The starting design was a nanobody set against the ArnR1-like winged helix-turn-helix domain-containing protein of an unclassified Nitrosopumilus. Domains of this fold commonly bind DNA. The structures and the direction of each binding change were computed, and no experiment has confirmed them.

Target sequence: MKKAALILDVPVAIPCLSESRLERMDLNVVLRIARHLREDADLGITRLAIVCRMKHTTCKNYLNCMETLGWITHDRCIRLTPEGYRILK

Starting nanobody sequence: EVQLVESGGGVVQPGGSLRLSCAASGSISELKIMAWYRQAPGKQRELVALIFGFNNTKSADSVKGRFTISRVNAKDTVYLQMNSLRPEDTALYYCYMVTINSDPTKQYWGQGTLVTVSS

Here is the predicted structure of the unmutated complex.
């Protein structure tokens, strides 16, 4: 059983390694965050969490994972990178 | 159809090194994340390392500084360099890929390659 190739027809889960306990990201949630960042370039984490209708901690965990993947930068403001813009298509 | 084929597993003494390879055959998708997972006997499968593009990599805390994921530009081949191996690293190692911008978005698993670390 363990040696069999697994092709899973399940909702897409994006692997995540962060300091938080978030192990997987839902692609639909990632896309929701990215769309808001495309529309409002200078959002902070608190405002982003509000507009995305998610808990602050959940939003922070997603942002940490997205930054690890190179989809956003996070200094004073959260911004999509060129790679982050490409996932929206 | 994409297939993932792992290789490079084997038996090694503690402190040794191994390099795992995962070759993706079939189509080359535009945007993808590739990763290594492992599952030890009696434990849940865990994410070990991931890569997006060529420079966005991360390793799990349990292997940080010892395992490095990498990728060759001209090939859809991903490597896991495992150094300073310990008995607790004994597991079946799986290659994983998710294609983000494909239609439909799909996930793929390899069959696994066994790594045994023992005296």
């Amino acid at each position: 059983m363990k040696k069999a190739a697994l092709i899973l027809d399940v909702p897409v889960a994006i692997p995540c390694l962060s300091e938080s306990r978030l192990e997987r990201m839902d692609l639909n949630v990632v896309l929701r965050i990215a769309r808001h960042l495309r529309e409002d370039a200078d959002l902070g984490i608190t405002r982003l969490a509000i507009v995305c209708r998610m808990k602050h901690t959940t939003c922070k965990n997603y942002l940490n994972c997205m930054e690890t993947l190179g989809w956003i930068t996070h200094d004073r403001c959260i911004r999509l990178t060129p790679e982050g813009y490409r996932i929206l298509k | 159809e994409v297939q993932l084929v792992e290789s490079g597993g084997g038996v090694v003494q503690p402190g040794g090194s191994l390099r795992l390879s995962c070759a993706a055959s079939g189509s080359i998708s535009e945007l993808k994340i590739m990763a290594w997972y492992r599952q030890a006997p009696g434990k849940q499968r865990e994410l070990v390392a991931l890569i997006f593009g060529f420079n966005n990599t991360k390793s799990a805390d349990s292997v940080k500084g010892r395992f490095t994921i990498s990728r060759v530009n001209a090939k859809d081949t991903v490597y896991l360099q495992m150094n300073s191996l310990r008995p607790e690293d004994t597991a079946l190692y799986y290659c994983y890929m998710v294609t983000i911008n494909s239609d439909p978005t799909k996930q793929y698993w390899g069959q696994g390659t066994l790594v045994t670390v023992s005296s």

Residues are numbered sequentially along each chain. In the starting model, the nanobody covered a largely hydrophobic face of the target. Binder residues L47 (framework) and L50 (CDR2) lay against target P15, C16 and L17, while I33 (CDR1) reached I14, P15, L69 and W71. F52 (CDR2) met L69, W71 and E83, with L31 (CDR1) nearby on R86 and I87. In CDR3, Y96 hydrogen-bonded through its side chain to the backbone of target A13 and rested on P15, I100 touched W71, and T105 and Q107 contacted V12. This design served as the first template.

## Candidate 1: P104->S

This substitution replaced a CDR3 proline with a small, polar serine. It scored far below the template in the prediction. P104 had made no lasting contact with the target, and with S104 the model gave no dependable placement of the binder. The contacts therefore do not explain the loss. The template was unchanged.

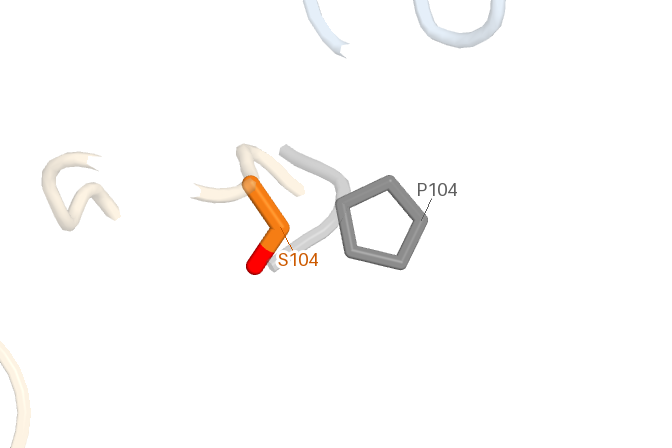
P104->S in close-up, with the old side chain in gray and the new one in orange; no target residue, which would be blue, is close enough to be drawn. Only one of the repeated predictions is pictured each time, with dashes for its possible hydrogen bonds; a bond that most other predictions lack is treated as absent in the text.

## Candidate 2: K58->N

Here a CDR2 lysine became a shorter, uncharged asparagine. The substitution was predicted to be harmless, scoring level with the template. N58 kept K58's contacts with target L17 and T68 and added a side-chain hydrogen bond to the backbone of L17. Elsewhere, binder I33 lost its contact with I14. The gain and the loss may have offset each other. The template was kept.

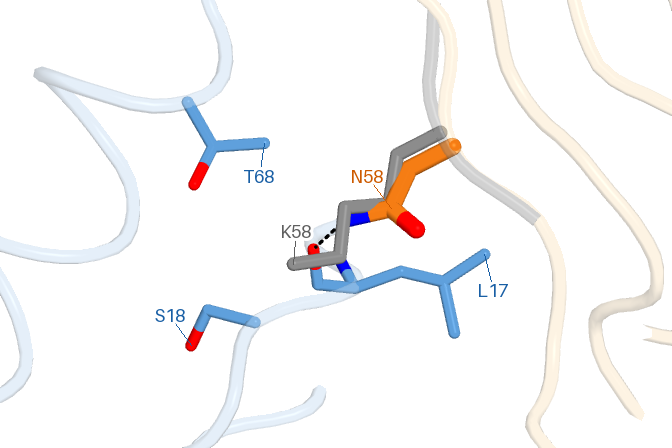
K58->N in close-up, with target residues L17, S18 and T68.

## Candidate 3: G53->S

Glycine 53, in CDR2, was given a small polar side chain. The candidate came out behind the template in the prediction. G53 had no steady partner on the target, and the S53 model did not settle into a pose that could be trusted, so the contacts leave the result unexplained. The template stayed in place.

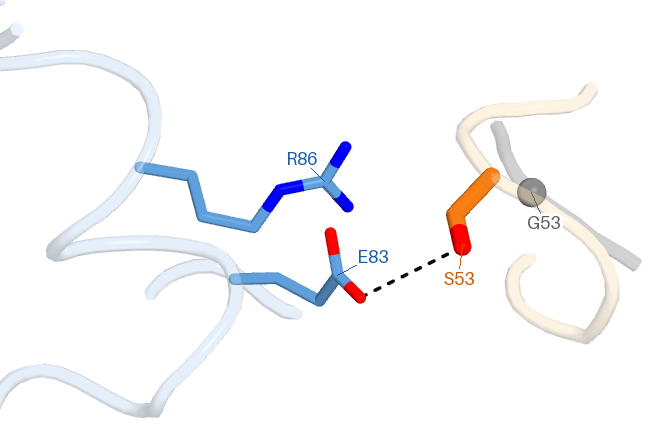
G53->S in close-up, with target residues E83 and R86.

## Candidate 4: F52->A

The substitution cut the CDR2 phenylalanine back to alanine. It was predicted to impair binding. F52 had covered target L69, W71 and E83, whereas A52 reached only L69. Two contacts appeared elsewhere, binder L31 with E83 and I100 with I14, but they did not make up the difference. Loss of the large aromatic surface is a plausible reason. The template was retained.

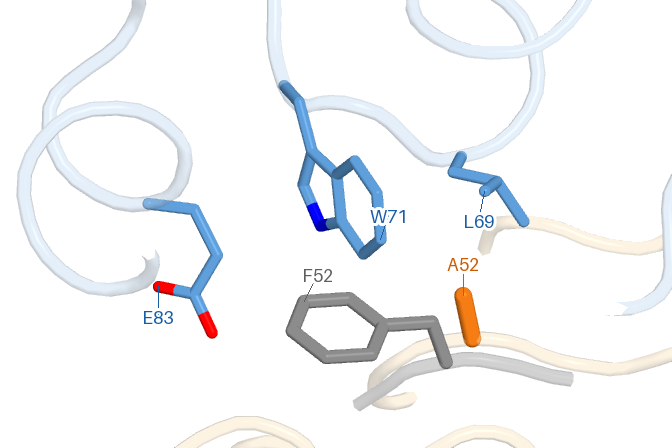
F52->A in close-up, with target residues L69, W71 and E83.

## Candidate 5: F52->R

At the same position, phenylalanine gave way to a long, positively charged arginine. Predicted binding was far worse than the template's. The contacts of F52 with L69, W71 and E83 had no reliable replacement, because the binder's position could not be modelled with confidence. Acidic E83 might have been expected to welcome the charge, but the cost of placing it beside hydrophobic L69 and W71 probably outweighed that. The template did not change.

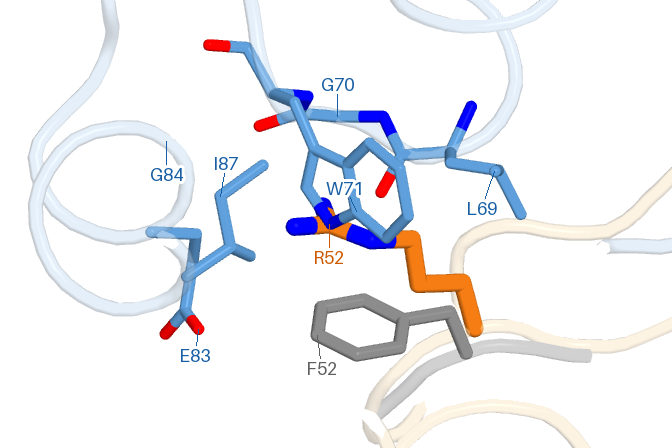
F52->R laid onto the earlier design's pose, with target residues L69, G70, W71, E83, G84 and I87.

## Candidate 6: Y96->G

This substitution removed the whole side chain of a CDR3 tyrosine. It was predicted to be severely harmful. Y96 had hydrogen-bonded to the backbone of target A13 and lain against P15. Glycine has no side chain to do either, which probably accounts for the loss, and the new model offered no trustworthy pose. The template carried over.

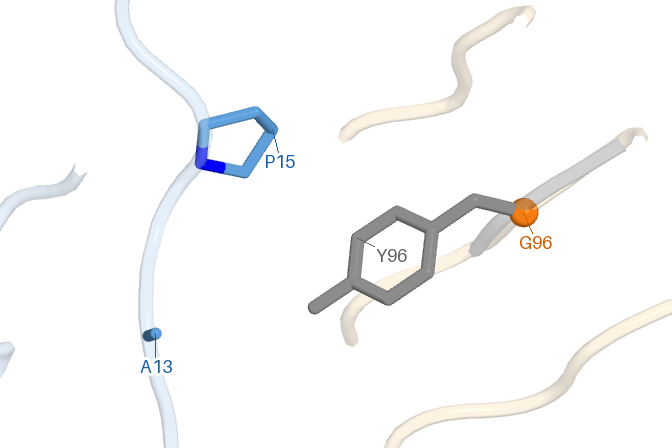
Y96->G laid onto the earlier design's pose, with target residues A13 and P15.

## Candidate 7: S59->R

A small CDR2 serine was exchanged for a large, charged arginine. The candidate scored below the template in the prediction. Both S59 and R59 made only a glancing contact with target L17, and nothing else in the interface was seen to shift. The contacts do not account for the drop. The template remained as before.

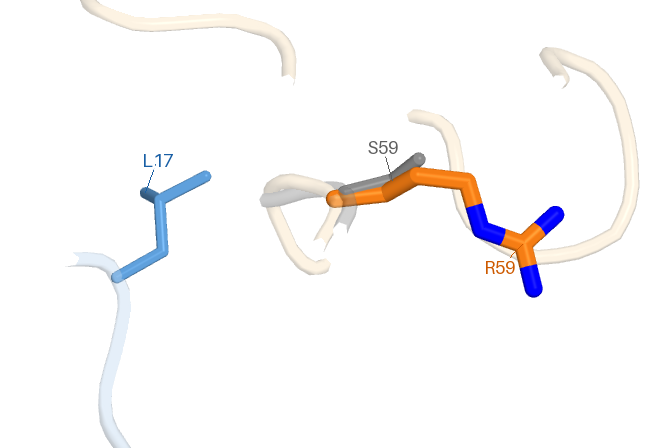
S59->R in close-up, with target residue L17.

## Candidate 8: F52->K

Position 52 was changed again, this time to lysine. The candidate fell far behind the template in the prediction. As with arginine, the contacts with L69, W71 and E83 were replaced by a model without a settled pose. Both positively charged side chains fared worse here than alanine, which suggests that the charge itself was part of the problem. The template was unaltered.

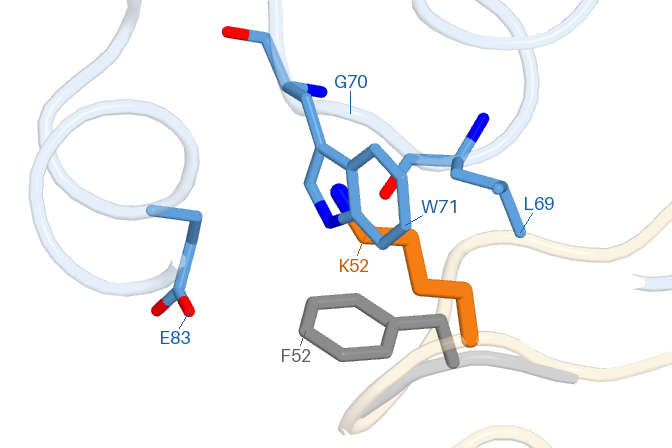
F52->K laid onto the earlier design's pose, with target residues L69, G70, W71 and E83.

## Candidate 9: I100->R

In CDR3, a hydrophobic isoleucine was replaced by arginine. The substitution was predicted to impair binding greatly. I100 had rested on target W71, and R100 yielded no pose firm enough to read contacts from. Exchanging a greasy side chain for a charged one beside W71 is a likely cause. The template was kept.

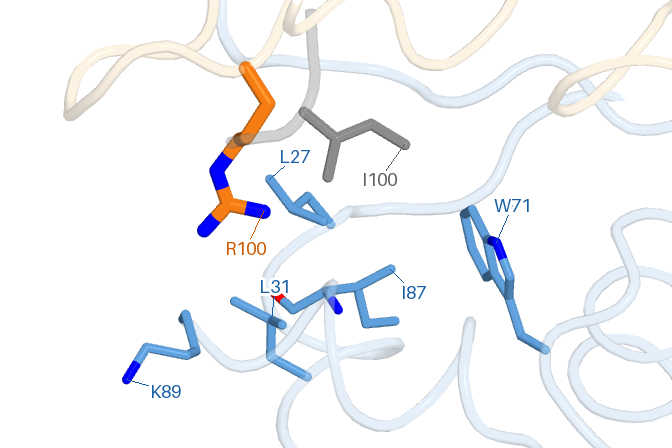
I100->R laid onto the earlier design's pose, with target residues L27, L31, W71, I87 and K89.

## Candidate 10: I33->Y

Isoleucine 33, in CDR1, became the larger, aromatic tyrosine. It scored far below the template in the prediction. I33 had touched four target residues, I14, P15, L69 and W71, and the Y33 model lost any clear placement. Tyrosine's extra bulk may not fit among so many close neighbors. The template stood.

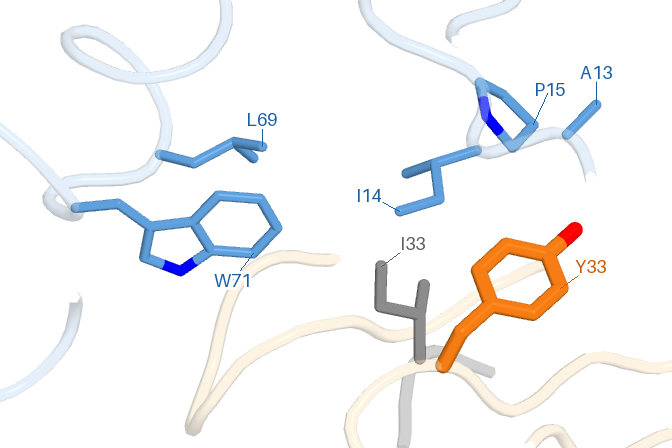
I33->Y in close-up, with target residues A13, I14, P15, L69 and W71.

## Candidate 11: Y96->F

This substitution kept the aromatic ring of Y96 but removed its hydroxyl group. The prediction again placed the candidate far behind the template. Phenylalanine could still have covered P15, but it cannot make the side-chain hydrogen bond to the backbone of A13. That bond therefore seems important, although the F96 model had no dependable pose to confirm it. The template was not replaced.

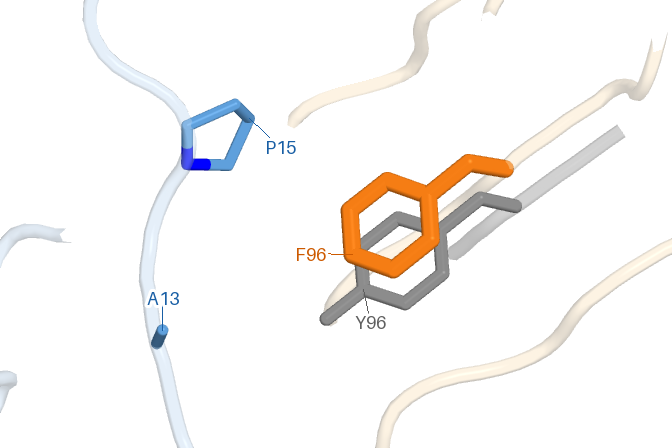
Y96->F in close-up, with target residues A13 and P15.

## Candidate 12: L50->K

A CDR2 leucine was swapped for lysine. The substitution was predicted to be strongly harmful. L50 had sat against target P15, C16 and L17, and no confident arrangement emerged with K50. A positive charge is poorly suited to such a nonpolar patch, which probably explains the result. The template continued unchanged.

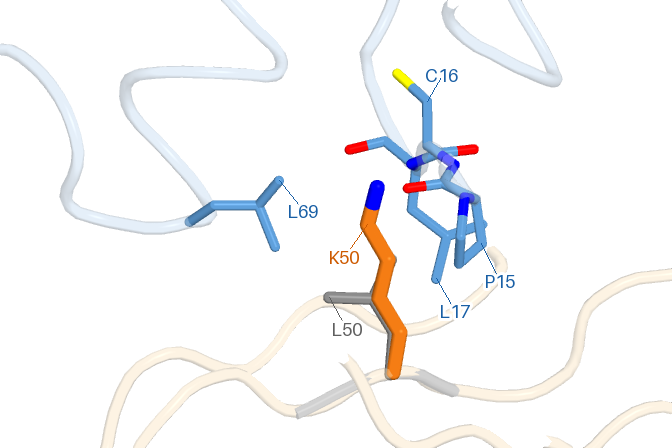
L50->K laid onto the earlier design's pose, with target residues P15, C16, L17 and L69.

## Candidate 13: F52->S

Position 52 now received serine, which is small and polar. It was predicted to be harmless, level with the template. S52 gave up W71 and E83 but kept L69, and its side chain hydrogen-bonded to that residue's backbone. Binder I100 also gained contact with I14. The new hydrogen bond may have compensated for the lost aromatic surface. The template was retained.

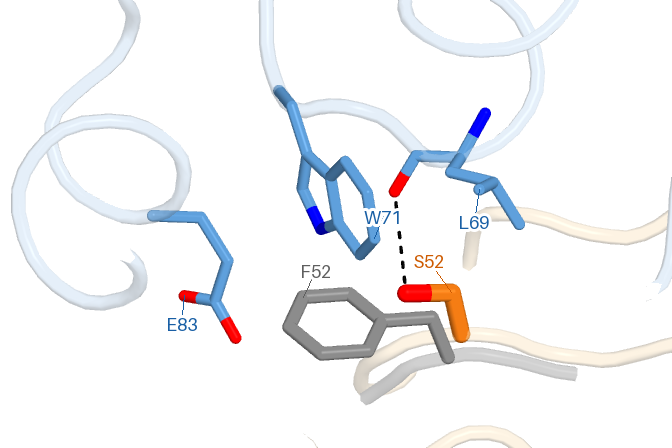
F52->S in close-up, with target residues L69, W71 and E83.

## Candidate 14: T105->A

A CDR3 threonine was trimmed to alanine. The substitution was predicted to improve binding. A105 kept V12 but lost L27. Elsewhere, the side chain of N56 exchanged its packing against L69 for hydrogen bonds to the backbones of T68 and L69, V98 gained V12, and I33 lost I14. The new contacts of N56 and V98 may explain the gain, since position 105 itself touched less of the target. This candidate became the template, so T105->A was carried forward.

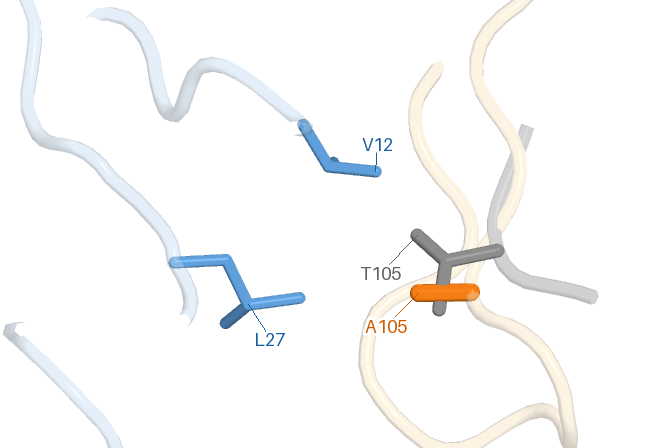
T105->A in close-up, with target residues V12 and L27.

## Candidate 15: F52->A

Alanine was tried again at position 52, now alongside A105. The candidate scored about the same as the new template in the prediction. F52 had been touching W71 and E83, while A52 only grazed L69. The same substitution had been predicted harmful before T105->A, and the contacts do not show why it was tolerated here. The template kept F52.

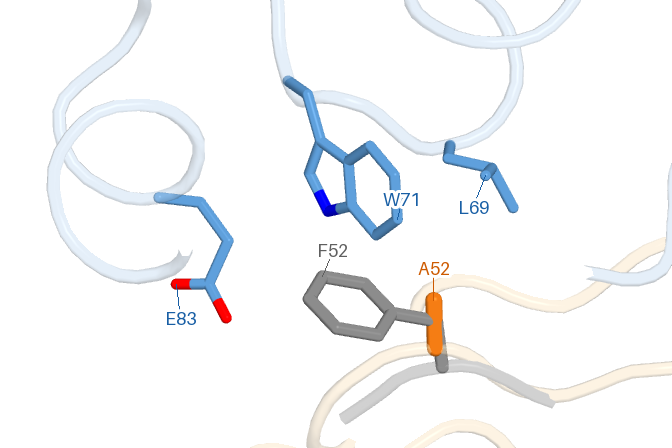
F52->A in the A105 background, with target residues L69, W71 and E83.

## Candidate 16: K106->A

Next to A105, a charged CDR3 lysine became alanine. The candidate came out ahead of the template in the prediction. Both K106 and A106 made only marginal contact with target V12, while binder I33 regained I14. Removing a positive charge near hydrophobic V12 may have helped. The substitution was carried forward, giving a template with both A105 and A106.

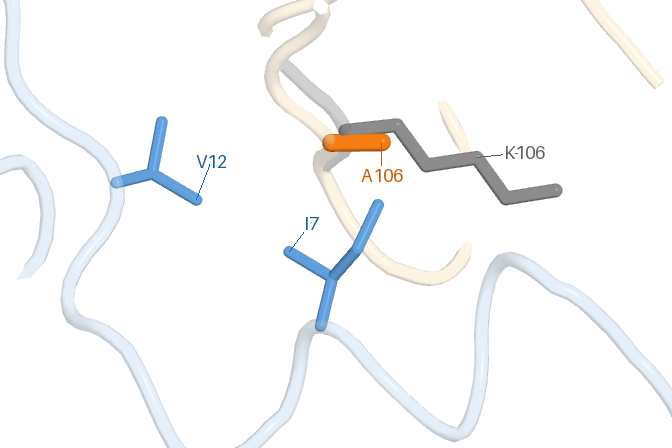
K106->A in close-up, with target residues I7 and V12.

## Candidate 17: V98->I

Valine 98, in CDR3, was enlarged slightly to isoleucine. This was predicted to be highly detrimental. I98 kept V98's contacts with V12 and I14, but L47 and L50 both lost C16, and Q107 lost its side-chain hydrogen bond to the backbone of P11. The added bulk may have disturbed these neighbors. The template was unchanged.

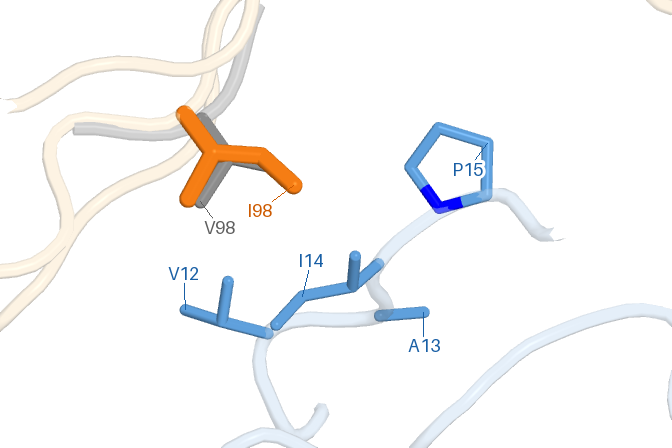
V98->I in close-up, with target residues V12, A13, I14 and P15.

## The final design and what the target favors

The best design was the template carrying T105->A and K106->A, predicted to bind far better than the starting nanobody. Its interface was modelled with moderate confidence.

Final nanobody sequence: EVQLVESGGGVVQPGGSLRLSCAASGSISELKIMAWYRQAPGKQRELVALIFGFNNTKSADSVKGRFTISRVNAKDTVYLQMNSLRPEDTALYYCYMVTINSDPAAQYWGQGTLVTVSS

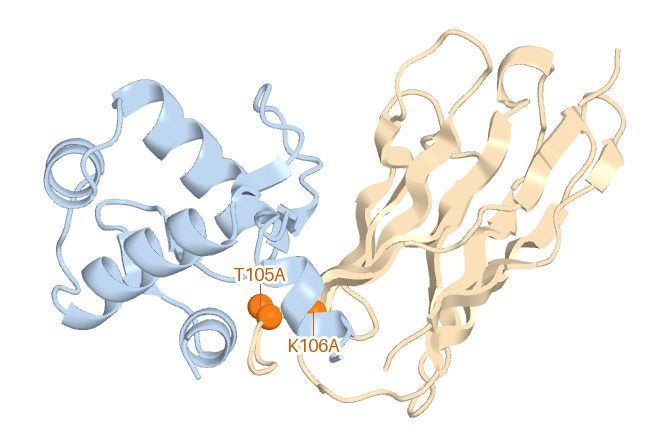
The whole final complex, with the target in pale blue, the binder in pale orange and the side chains that differ from the start shown as orange spheres.

The predictions favor a hydrophobic binder surface against target I14, P15, C16, L17, L69 and W71. Binder I33, L50 and I100 supplied much of it. Lysine at 50, arginine at 100 and the bulkier tyrosine at 33 were each predicted to be very costly. V98 appeared sensitive to size, since even isoleucine was strongly disfavored.

Y96 is best kept as tyrosine: neither glycine nor phenylalanine was an acceptable substitute, which points to its hydrogen bond with the backbone of A13. Position 52 was more forgiving. Serine matched phenylalanine, and alanine was harmful or neutral depending on the background, but lysine and arginine should be avoided. At position 58, lysine and asparagine were predicted to do equally well.

Near V12, alanine was favored at 105 and then at 106, although the second substitution was tested only with the first in place. G53, S59 and P104 are best left alone, since the single change tried at each was predicted to be harmful even though these residues made little or no contact with the target. The modelled hydrogen bonds from the side chains of N56 and Q107 to the target backbone look worth preserving, but neither position was varied, so their importance remains untested.